Changing a nanobody one residue at a time against an ArsR-type protein

The target is an HTH arsR-type domain-containing protein from Bacteroidota: MKSINLNSEDLHTAASMLKVLGHPIRILIIELLDESSKMSVTEIFKALKIEQAIASHHLNTLKNKRILISERVGKNTYYSVSNL

The binder starts as this nanobody, numbered sequentially rather than by an antibody scheme: QVQLVESGGGVVQPGRSLRLSCAASGSLGDLASMGWYRQAPGKQRELVASIIIAIEKTNYADSVKGRFTISRDNSKNTMYLQMNSLKPEDTAVYYCYARFLVEDSSGNLVLATYWGQGTQVTVSS

Here is the predicted structure of the unmutated complex.
């Protein structure tokens, strides 16, 4: 069994994730990407029936907190849940 | 209320096919996604296939890609899972699910998930 070493960066990361998941729309995005592992911005806002600007805002927040990663394929940007 | 009823399970030999059905009744207003999970004895449930309704995007587990196909018949409120080239490792109870976009008591948009009762699929020589 591996011992668990908690440092301030691990605790900060955990706290940041809890803050991010406290917003209803960001929770929906995470749940959607868990069901369909990679989606573009267009696919996400259409699937959730929310405005593109709202989806883009929350996706950027999730990416900046390293909850999501993005990949550019052609003119589209795709998001997926990072390996945590 | 939404009710989901699976059918089409059974016992088949390896290499054969089965088609599962999931019939939905009740309100399906803001249907977001539907799909199938399976659970083999002693294992955790795993996602097999899903479809995101608004964009008609399908997803499959790696273990079933190329063999299984998820589809819907909107006129009958029925989802299907076509399972070809069945293997013994596909033996499991298969559960359909449906997820709806609904508002909670605070007015927040959430996903509500409904499950079927399960149908047994057994692949054995």
């Amino acid at each position: 069994m591996k011992s668990i070493n908690l440092n301030s960066e691990d605790l900060h990361t955990a706290a940041s994730m809890l803050k991010v998941l406290g917003h209803p729309i960001r929770i929906l995005i995470i749940e959607l990407l868990d069901e369909s592992s990679k989606m573009s911005v267009t696919e996400i806002f259409k699937a959730l029936k929310i405005e593109q600007a709202i989806a883009s805002h929350h996706l950027n927040t999730l990416k900046n907190k390293r909850i999501l990663i993005s990949e550019r394929v052609g003119k589209n940007t795709y998001y997926s849940v990072s390996n945590l | 209320q939404v009710q989901l009823v699976e059918s089409g399970g059974g016992v088949v030999q390896p290499g054969r096919s089965l088609r599962l059905s999931c019939a939905a009744s009740g309100s399906l207003g803001d249907l977001a996604s539907m799909g199938w999970y399976r659970q083999a004895p002693g294992k955790q449930r795993e996602l097999v296939a899903s479809i995101i309704i608004a964009i008609e995007k399908t997803n499959y587990a790696d273990s079933v890609k190329g063999r299984f196909t998820i589809s819907r018949d909107n006129s009958k409120n029925t989802m299907y899972l076509q399972m070809n080239s069945l293997k013994p490792e596909d033996t499991a109870v298969y559960y359909c699910y449906a997820r709806f976009l609904v508002e909670d008591s605070s007015g927040n948009l959430v996903l509500a998930t409904y499950w079927g009762q399960g149908t047994q699929v057994t692949v054995s020589s």

Every structure and every effect on binding described here is computed, not measured in an experiment.

What does Leu109Lys do in the binder's CDR3 loop, where the leucine rests against the target's Leu28? This candidate is a better predicted binder and becomes the baseline. The lysine gives up that contact and hydrogen-bonds to the backbone of the target's Leu48 and Lys49, at the end of a helix. Backbone carbonyls are often left exposed where a helix ends, so a long side chain with a positive tip probably finds ready partners there.

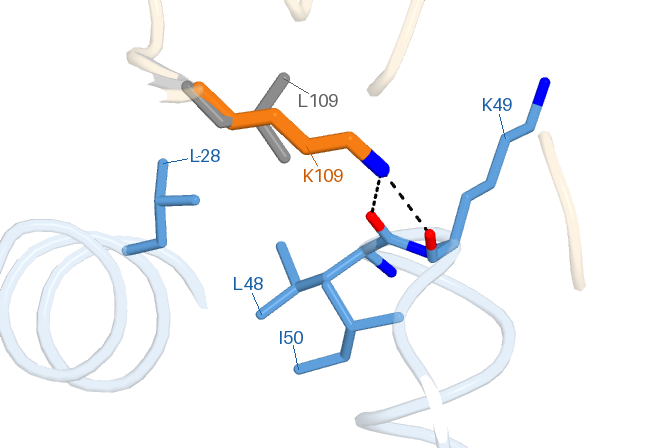
Leu109Lys near the target's Leu28, Leu48, Lys49 and Ile50, with the old side chain in gray, the new one in orange and target residues in blue. Each close-up shows one of several predicted models, with close polar atoms joined by dashes; the discussion ignores those that don't recur across predictions.

How about Asn108Asp next door, where the binder's asparagine lies against the target's Pro24? Predicted binding is about the same, so the baseline stays. Aspartate has nearly the same shape and keeps the contact, and a proline ring offers its charge nothing to pair with.

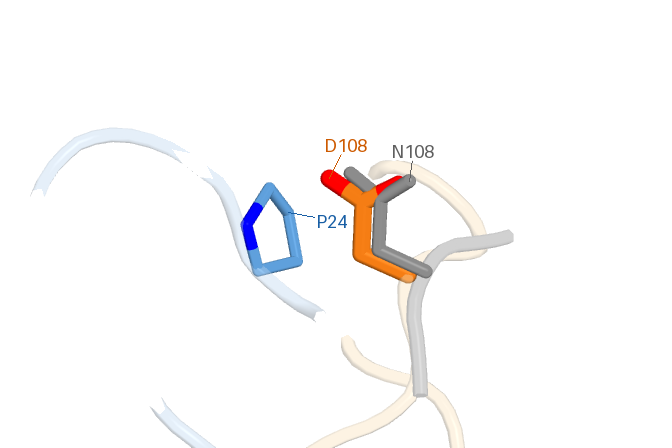
Asn108Asp beside the target's Pro24.

In CDR2, the binder's Ala54 only grazes the target's Lys46 and Ala47. What comes of Ala54Leu? Predicted binding is much weaker, and the change is dropped. The candidate has no reliably modelled placement on the target, so its contacts cannot be read. One plausible explanation is that the loop runs too close to the target's helix to admit a larger side chain.

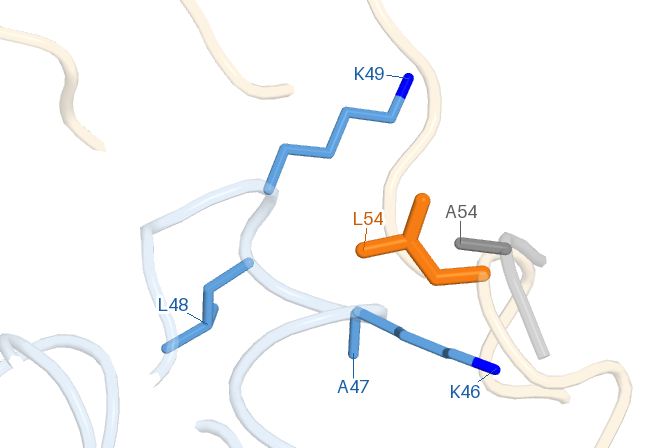
Ala54Leu laid onto the baseline pose, with the target's Lys46, Ala47, Leu48 and Lys49.

What happens with Met34Val in CDR1, at a binder residue that just brushes the target's Glu35? Predicted binding holds level, and the methionine stays. Valine is equally marginal to the interface. This position usually points into a nanobody's core, which may be why the target seems indifferent to the swap.

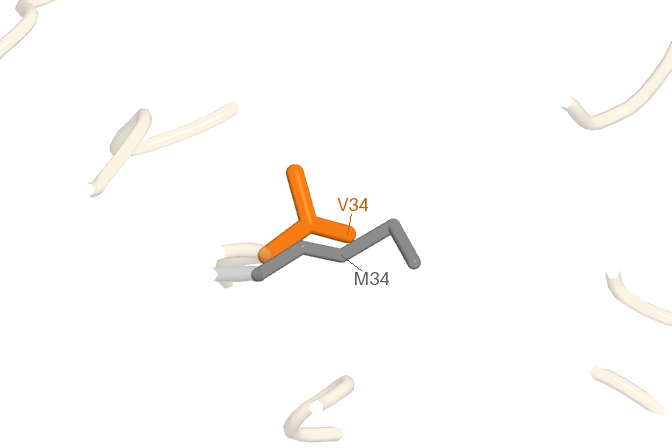
Met34Val, with no target residue close enough to be drawn.

The binder's Asn59, in CDR2, hydrogen-bonds to the backbone of the target's Glu35 and leans on its Ser36. Where does Asn59Glu lead? The candidate is a comparable predicted binder and is not kept. Glutamate hydrogen-bonds to the target's Ser36 and Ser37, including the latter's backbone, while the binder's Lys57 gains a bond to that same Ser36. The link to the target's Glu35 is gone, however, so one polar arrangement appears to replace another of similar worth.

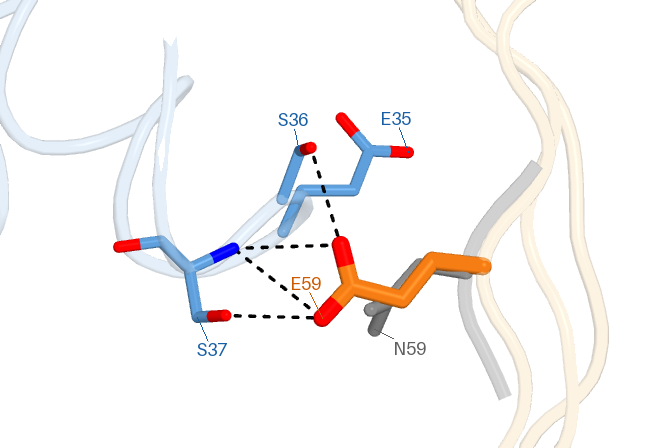
Asn59Glu with the target's Glu35, Ser36 and Ser37.

Back at the binder's Ala54, with its light touch on the target's Lys46 and Ala47, what does Ala54Val do? It is predicted to diminish binding sharply, again without a trustworthy pose, and alanine remains. Valine is shorter than leucine but branches right beside the backbone. Together, the two results suggest that this spot has little room beyond a methyl group, whether the limit comes from the target or from the loop's own shape.

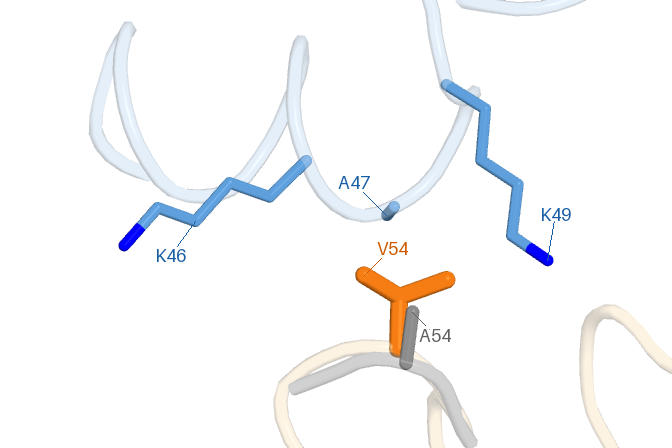
Ala54Val laid onto the baseline pose, with the target's Lys46, Ala47 and Lys49.

What about Asp30Ser in CDR1, where the binder's aspartate forms a salt bridge with the target's Lys49? Predicted binding hardly moves, and the baseline keeps its aspartate. Serine makes no lasting contact with the target, and the binder's Ile52 also loses touch with the target's Leu32. Salt bridges exposed to water often contribute little, which could explain why this one is dispensable.

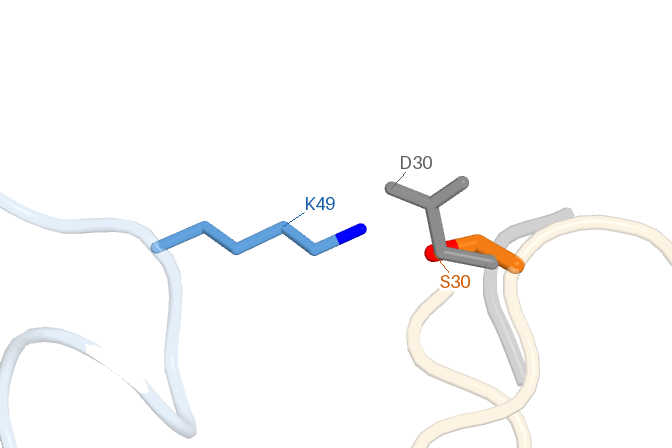
Asp30Ser near the target's Lys49.

The binder's Val110, in CDR3, skims the target's Leu28. How does Val110Met fare? It makes no real difference to predicted binding and is set aside. Methionine still only skims that leucine, although the binder's Leu101 picks up a contact with the target's Lys49. The extra length seems to find no surface to cover.

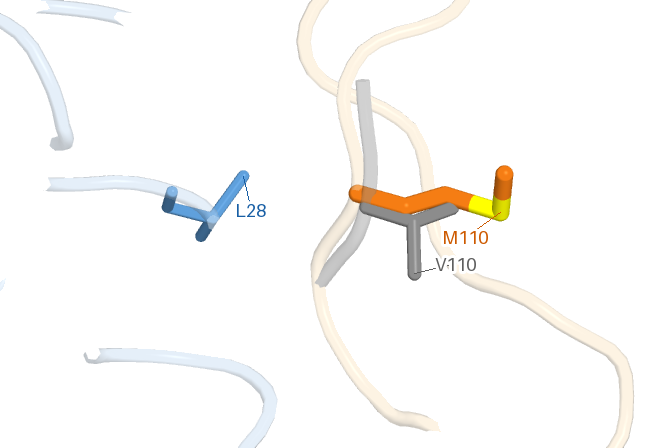
Val110Met near the target's Leu28.

What follows from Ser50Thr in CDR2, where the binder's serine sits against the target's Glu35 and hydrogen-bonds to its backbone? Predicted binding is essentially unchanged, so serine stays. Threonine remains against the glutamate and bonds to its side chain instead. Either small hydroxyl-bearing residue apparently serves.

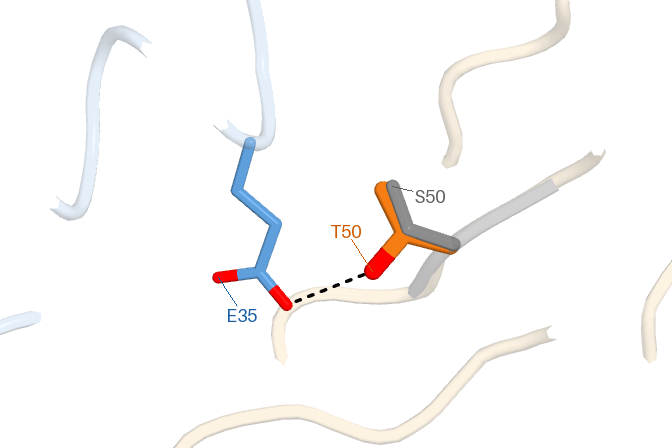
Ser50Thr beside the target's Glu35.

The binder's Ile52, also in CDR2, nestles against the target's Leu32, Met39 and Ala47. What is the effect of Ile52Met? The candidate matches the baseline as a predicted binder and does not replace it. Methionine keeps the target's Leu32 and Met39, leaves Ala47, and reaches Glu35 and Ser36. Its neighbors adjust: the binder's Ile55 now meets the target's Ala47, and the binder's Lys57 and Asn59 hydrogen-bond to the target's Ser36. Meanwhile the binder's Ser50 and Asn59 lose their bonds to the backbone of the target's Glu35. The gains and losses seem to cancel.

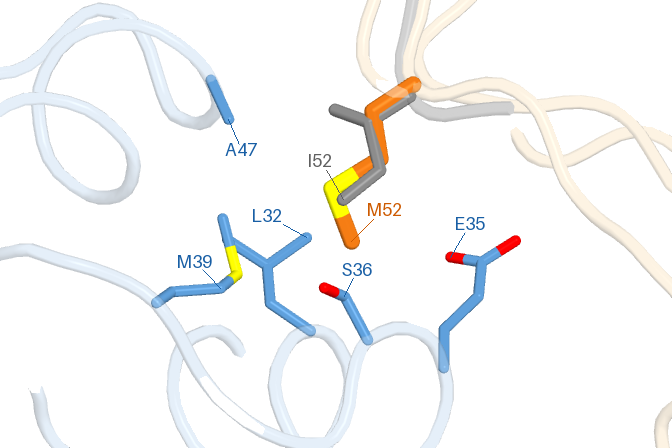
Ile52Met among the target's Leu32, Glu35, Ser36, Met39 and Ala47.

What does Glu56Asp do at a CDR2 position where the binder has no consistent contact with the target? Predicted binding is unaffected, and the change is not carried forward. Aspartate keeps the charge and stays just as detached, so there is probably little for the shorter side chain to alter.

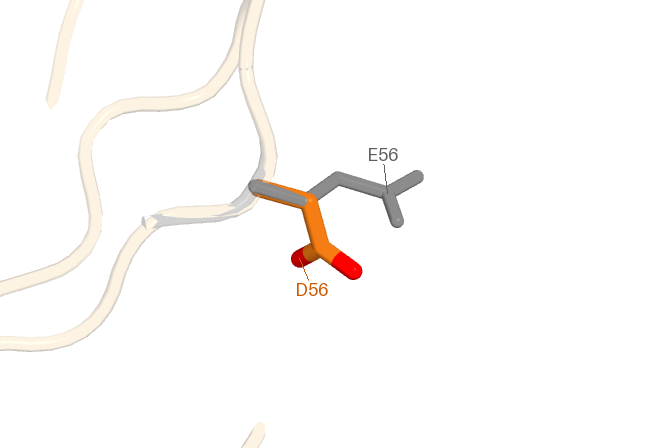
Glu56Asp, with no target residue near enough to appear.

And Ile52Leu, at the binder residue that touches the target's Leu32, Met39 and Ala47? Predicted binding is on a par with the baseline, which keeps isoleucine. Leucine holds on to the target's Leu32 and Met39 and trades Ala47 for Ser36, while the binder's Ser50 loses its bond to the backbone of the target's Glu35. With isoleucine, methionine and leucine all faring alike, this patch appears to accept a medium-sized hydrophobic residue without much regard for shape.

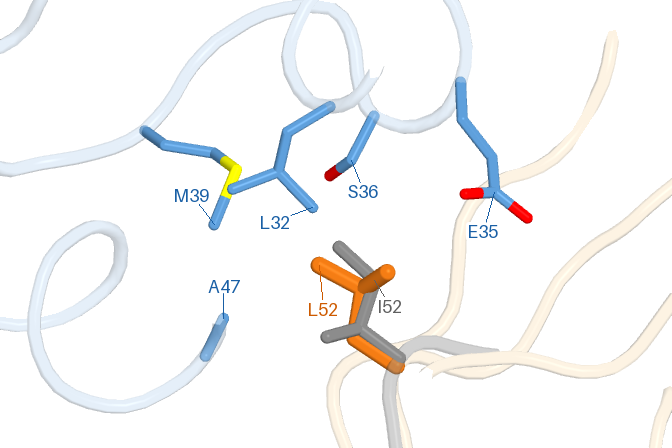
Ile52Leu among the target's Leu32, Glu35, Ser36, Met39 and Ala47.

In CDR1, the binder's Ser33 hydrogen-bonds to the target's Glu35. What happens with Ser33Pro? The candidate is a far poorer predicted binder, with no dependable model of the complex, and is discarded. Proline has neither a hydroxyl nor a backbone NH to donate a hydrogen bond, and its ring restricts the backbone. The missing bond or a distorted loop could be responsible, and this change cannot separate the two.

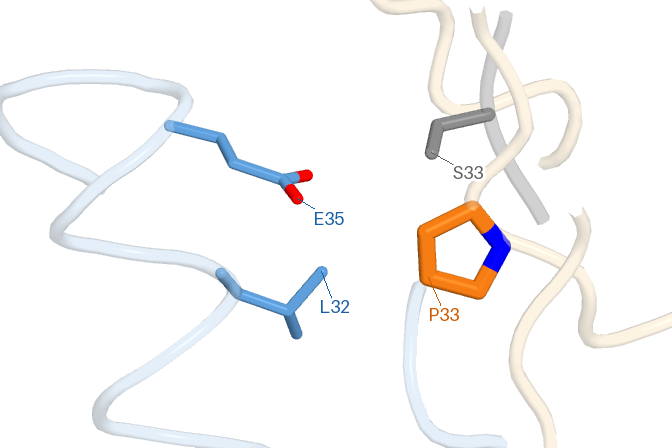
Ser33Pro with the target's Leu32 and Glu35.

What about Arg99Ser in CDR3, where the binder's arginine makes a salt bridge with the target's Glu35? Predicted binding is far weaker, the pose becomes uncertain, and arginine is retained. Serine lacks both the charge and the reach to stand in for it. Unlike the bridge made by the binder's Asp30, this one involves a target residue ringed by binder side chains, and a carboxylate sheltered from water is likely to need a positive partner.

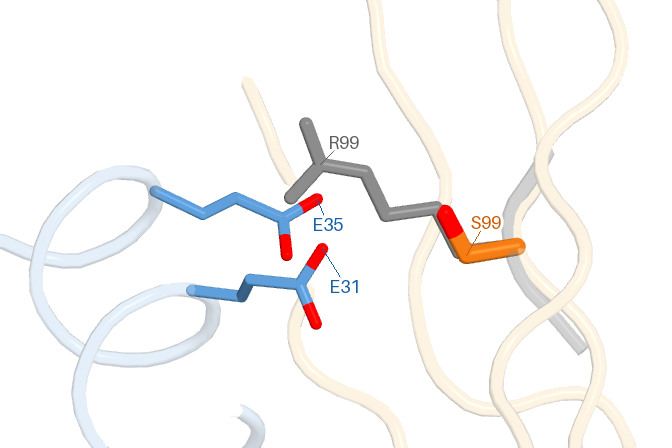
Arg99Ser laid onto the baseline pose, with the target's Glu31 and Glu35.

The binder's Tyr97, at the base of CDR3, lies against the target's Glu35 and hydrogen-bonds to it. How does Tyr97Lys compare? Predicted binding is similar, and tyrosine stays. Lysine forms a salt bridge with that glutamate, and the binder's Tyr37 adds a hydrogen bond to it. These interactions may simply make up for the lost ring and hydroxyl, since the binder's Arg99 already supplies a countercharge.

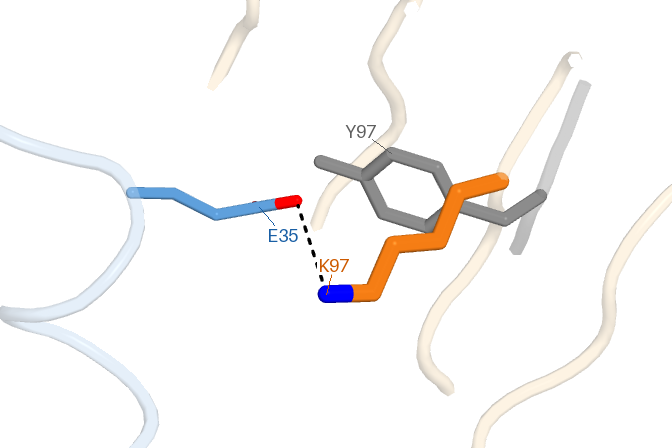
Tyr97Lys beside the target's Glu35.

What does Ser50Arg do, replacing the binder serine that touches the target's Glu35 and bonds to its backbone? It is predicted to diminish binding greatly and is left behind. No convincing pose emerges. Although arginine complements an acidic neighbor in charge, it is far bulkier than serine or the tolerated threonine, so crowding is the likely problem.

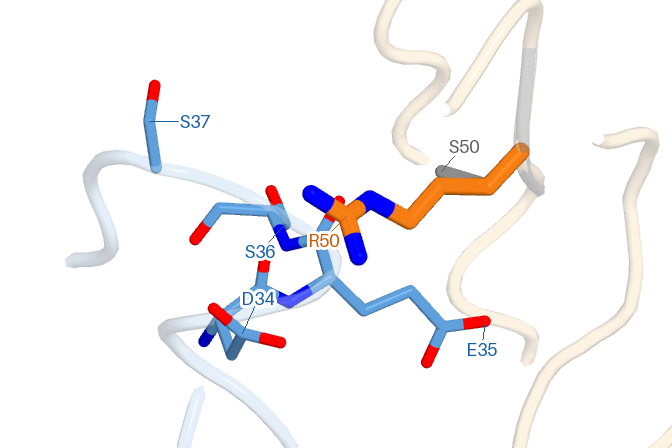
Ser50Arg laid onto the baseline pose, with the target's Asp34, Glu35, Ser36 and Ser37.

In CDR3, the binder's Leu111 rests on the target's Leu28 and Glu31. What comes of Leu111Phe? The change is predicted to boost binding and joins the baseline. Phenylalanine keeps both contacts and extends to the target's Leu48, although the binder's Ser50 loses its bond to the backbone of the target's Glu35. The broad ring probably covers more of the hydrophobic surface between the target's helices, enough to outweigh that loss.

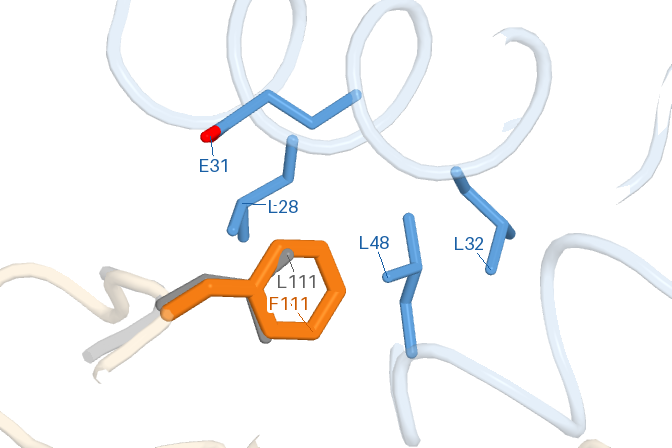
Leu111Phe with the target's Leu28, Glu31, Leu32 and Leu48.

The best design overall carries Leu109Lys and Leu111Phe. It is a much better predicted binder than the starting nanobody, though its modelled interface is only moderately certain.

Its sequence is: QVQLVESGGGVVQPGRSLRLSCAASGSLGDLASMGWYRQAPGKQRELVASIIIAIEKTNYADSVKGRFTISRDNSKNTMYLQMNSLKPEDTAVYYCYARFLVEDSSGNKVFATYWGQGTQVTVSS

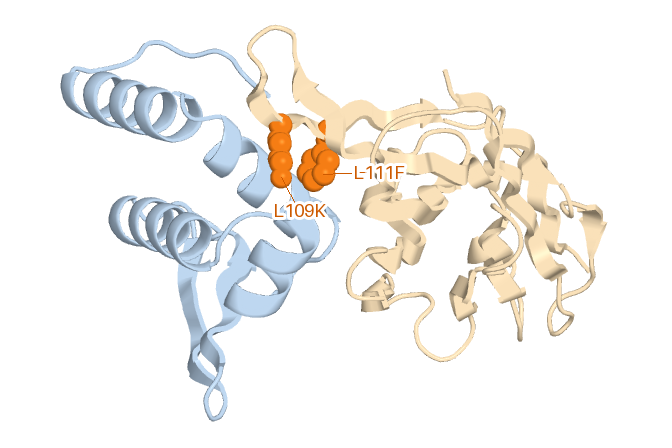
The final complex, with the target in pale blue, the binder in pale orange and the side chains that differ from the start as orange spheres.

The predictions favor a binder that surrounds the target's Glu35 with hydrogen-bond donors and a positive charge. On the binder, that means keeping Arg99 and Ser33, with a small hydroxyl residue at position 50 and tyrosine or lysine at 97. They also favor hydrophobic cover: an aromatic ring at binder position 111 over the target's Leu28 and Leu48, and isoleucine, leucine or methionine at 52 against the target's Leu32 and Met39. At binder position 109 they prefer lysine, which reaches the backbone of the target's Leu48 and Lys49.

The binder's Leu47, Ile55, Lys57 and Leu101 also sit in the modelled interface, with Lys57 forming a salt bridge to the target's Glu43, but their importance is untested. The substitutions tried at binder positions 30, 34, 56, 59, 108 and 110 make little predicted difference. What the predictions advise against is added bulk at binder position 54, arginine at 50, proline at 33, and giving up the arginine at 99 for a short, uncharged side chain.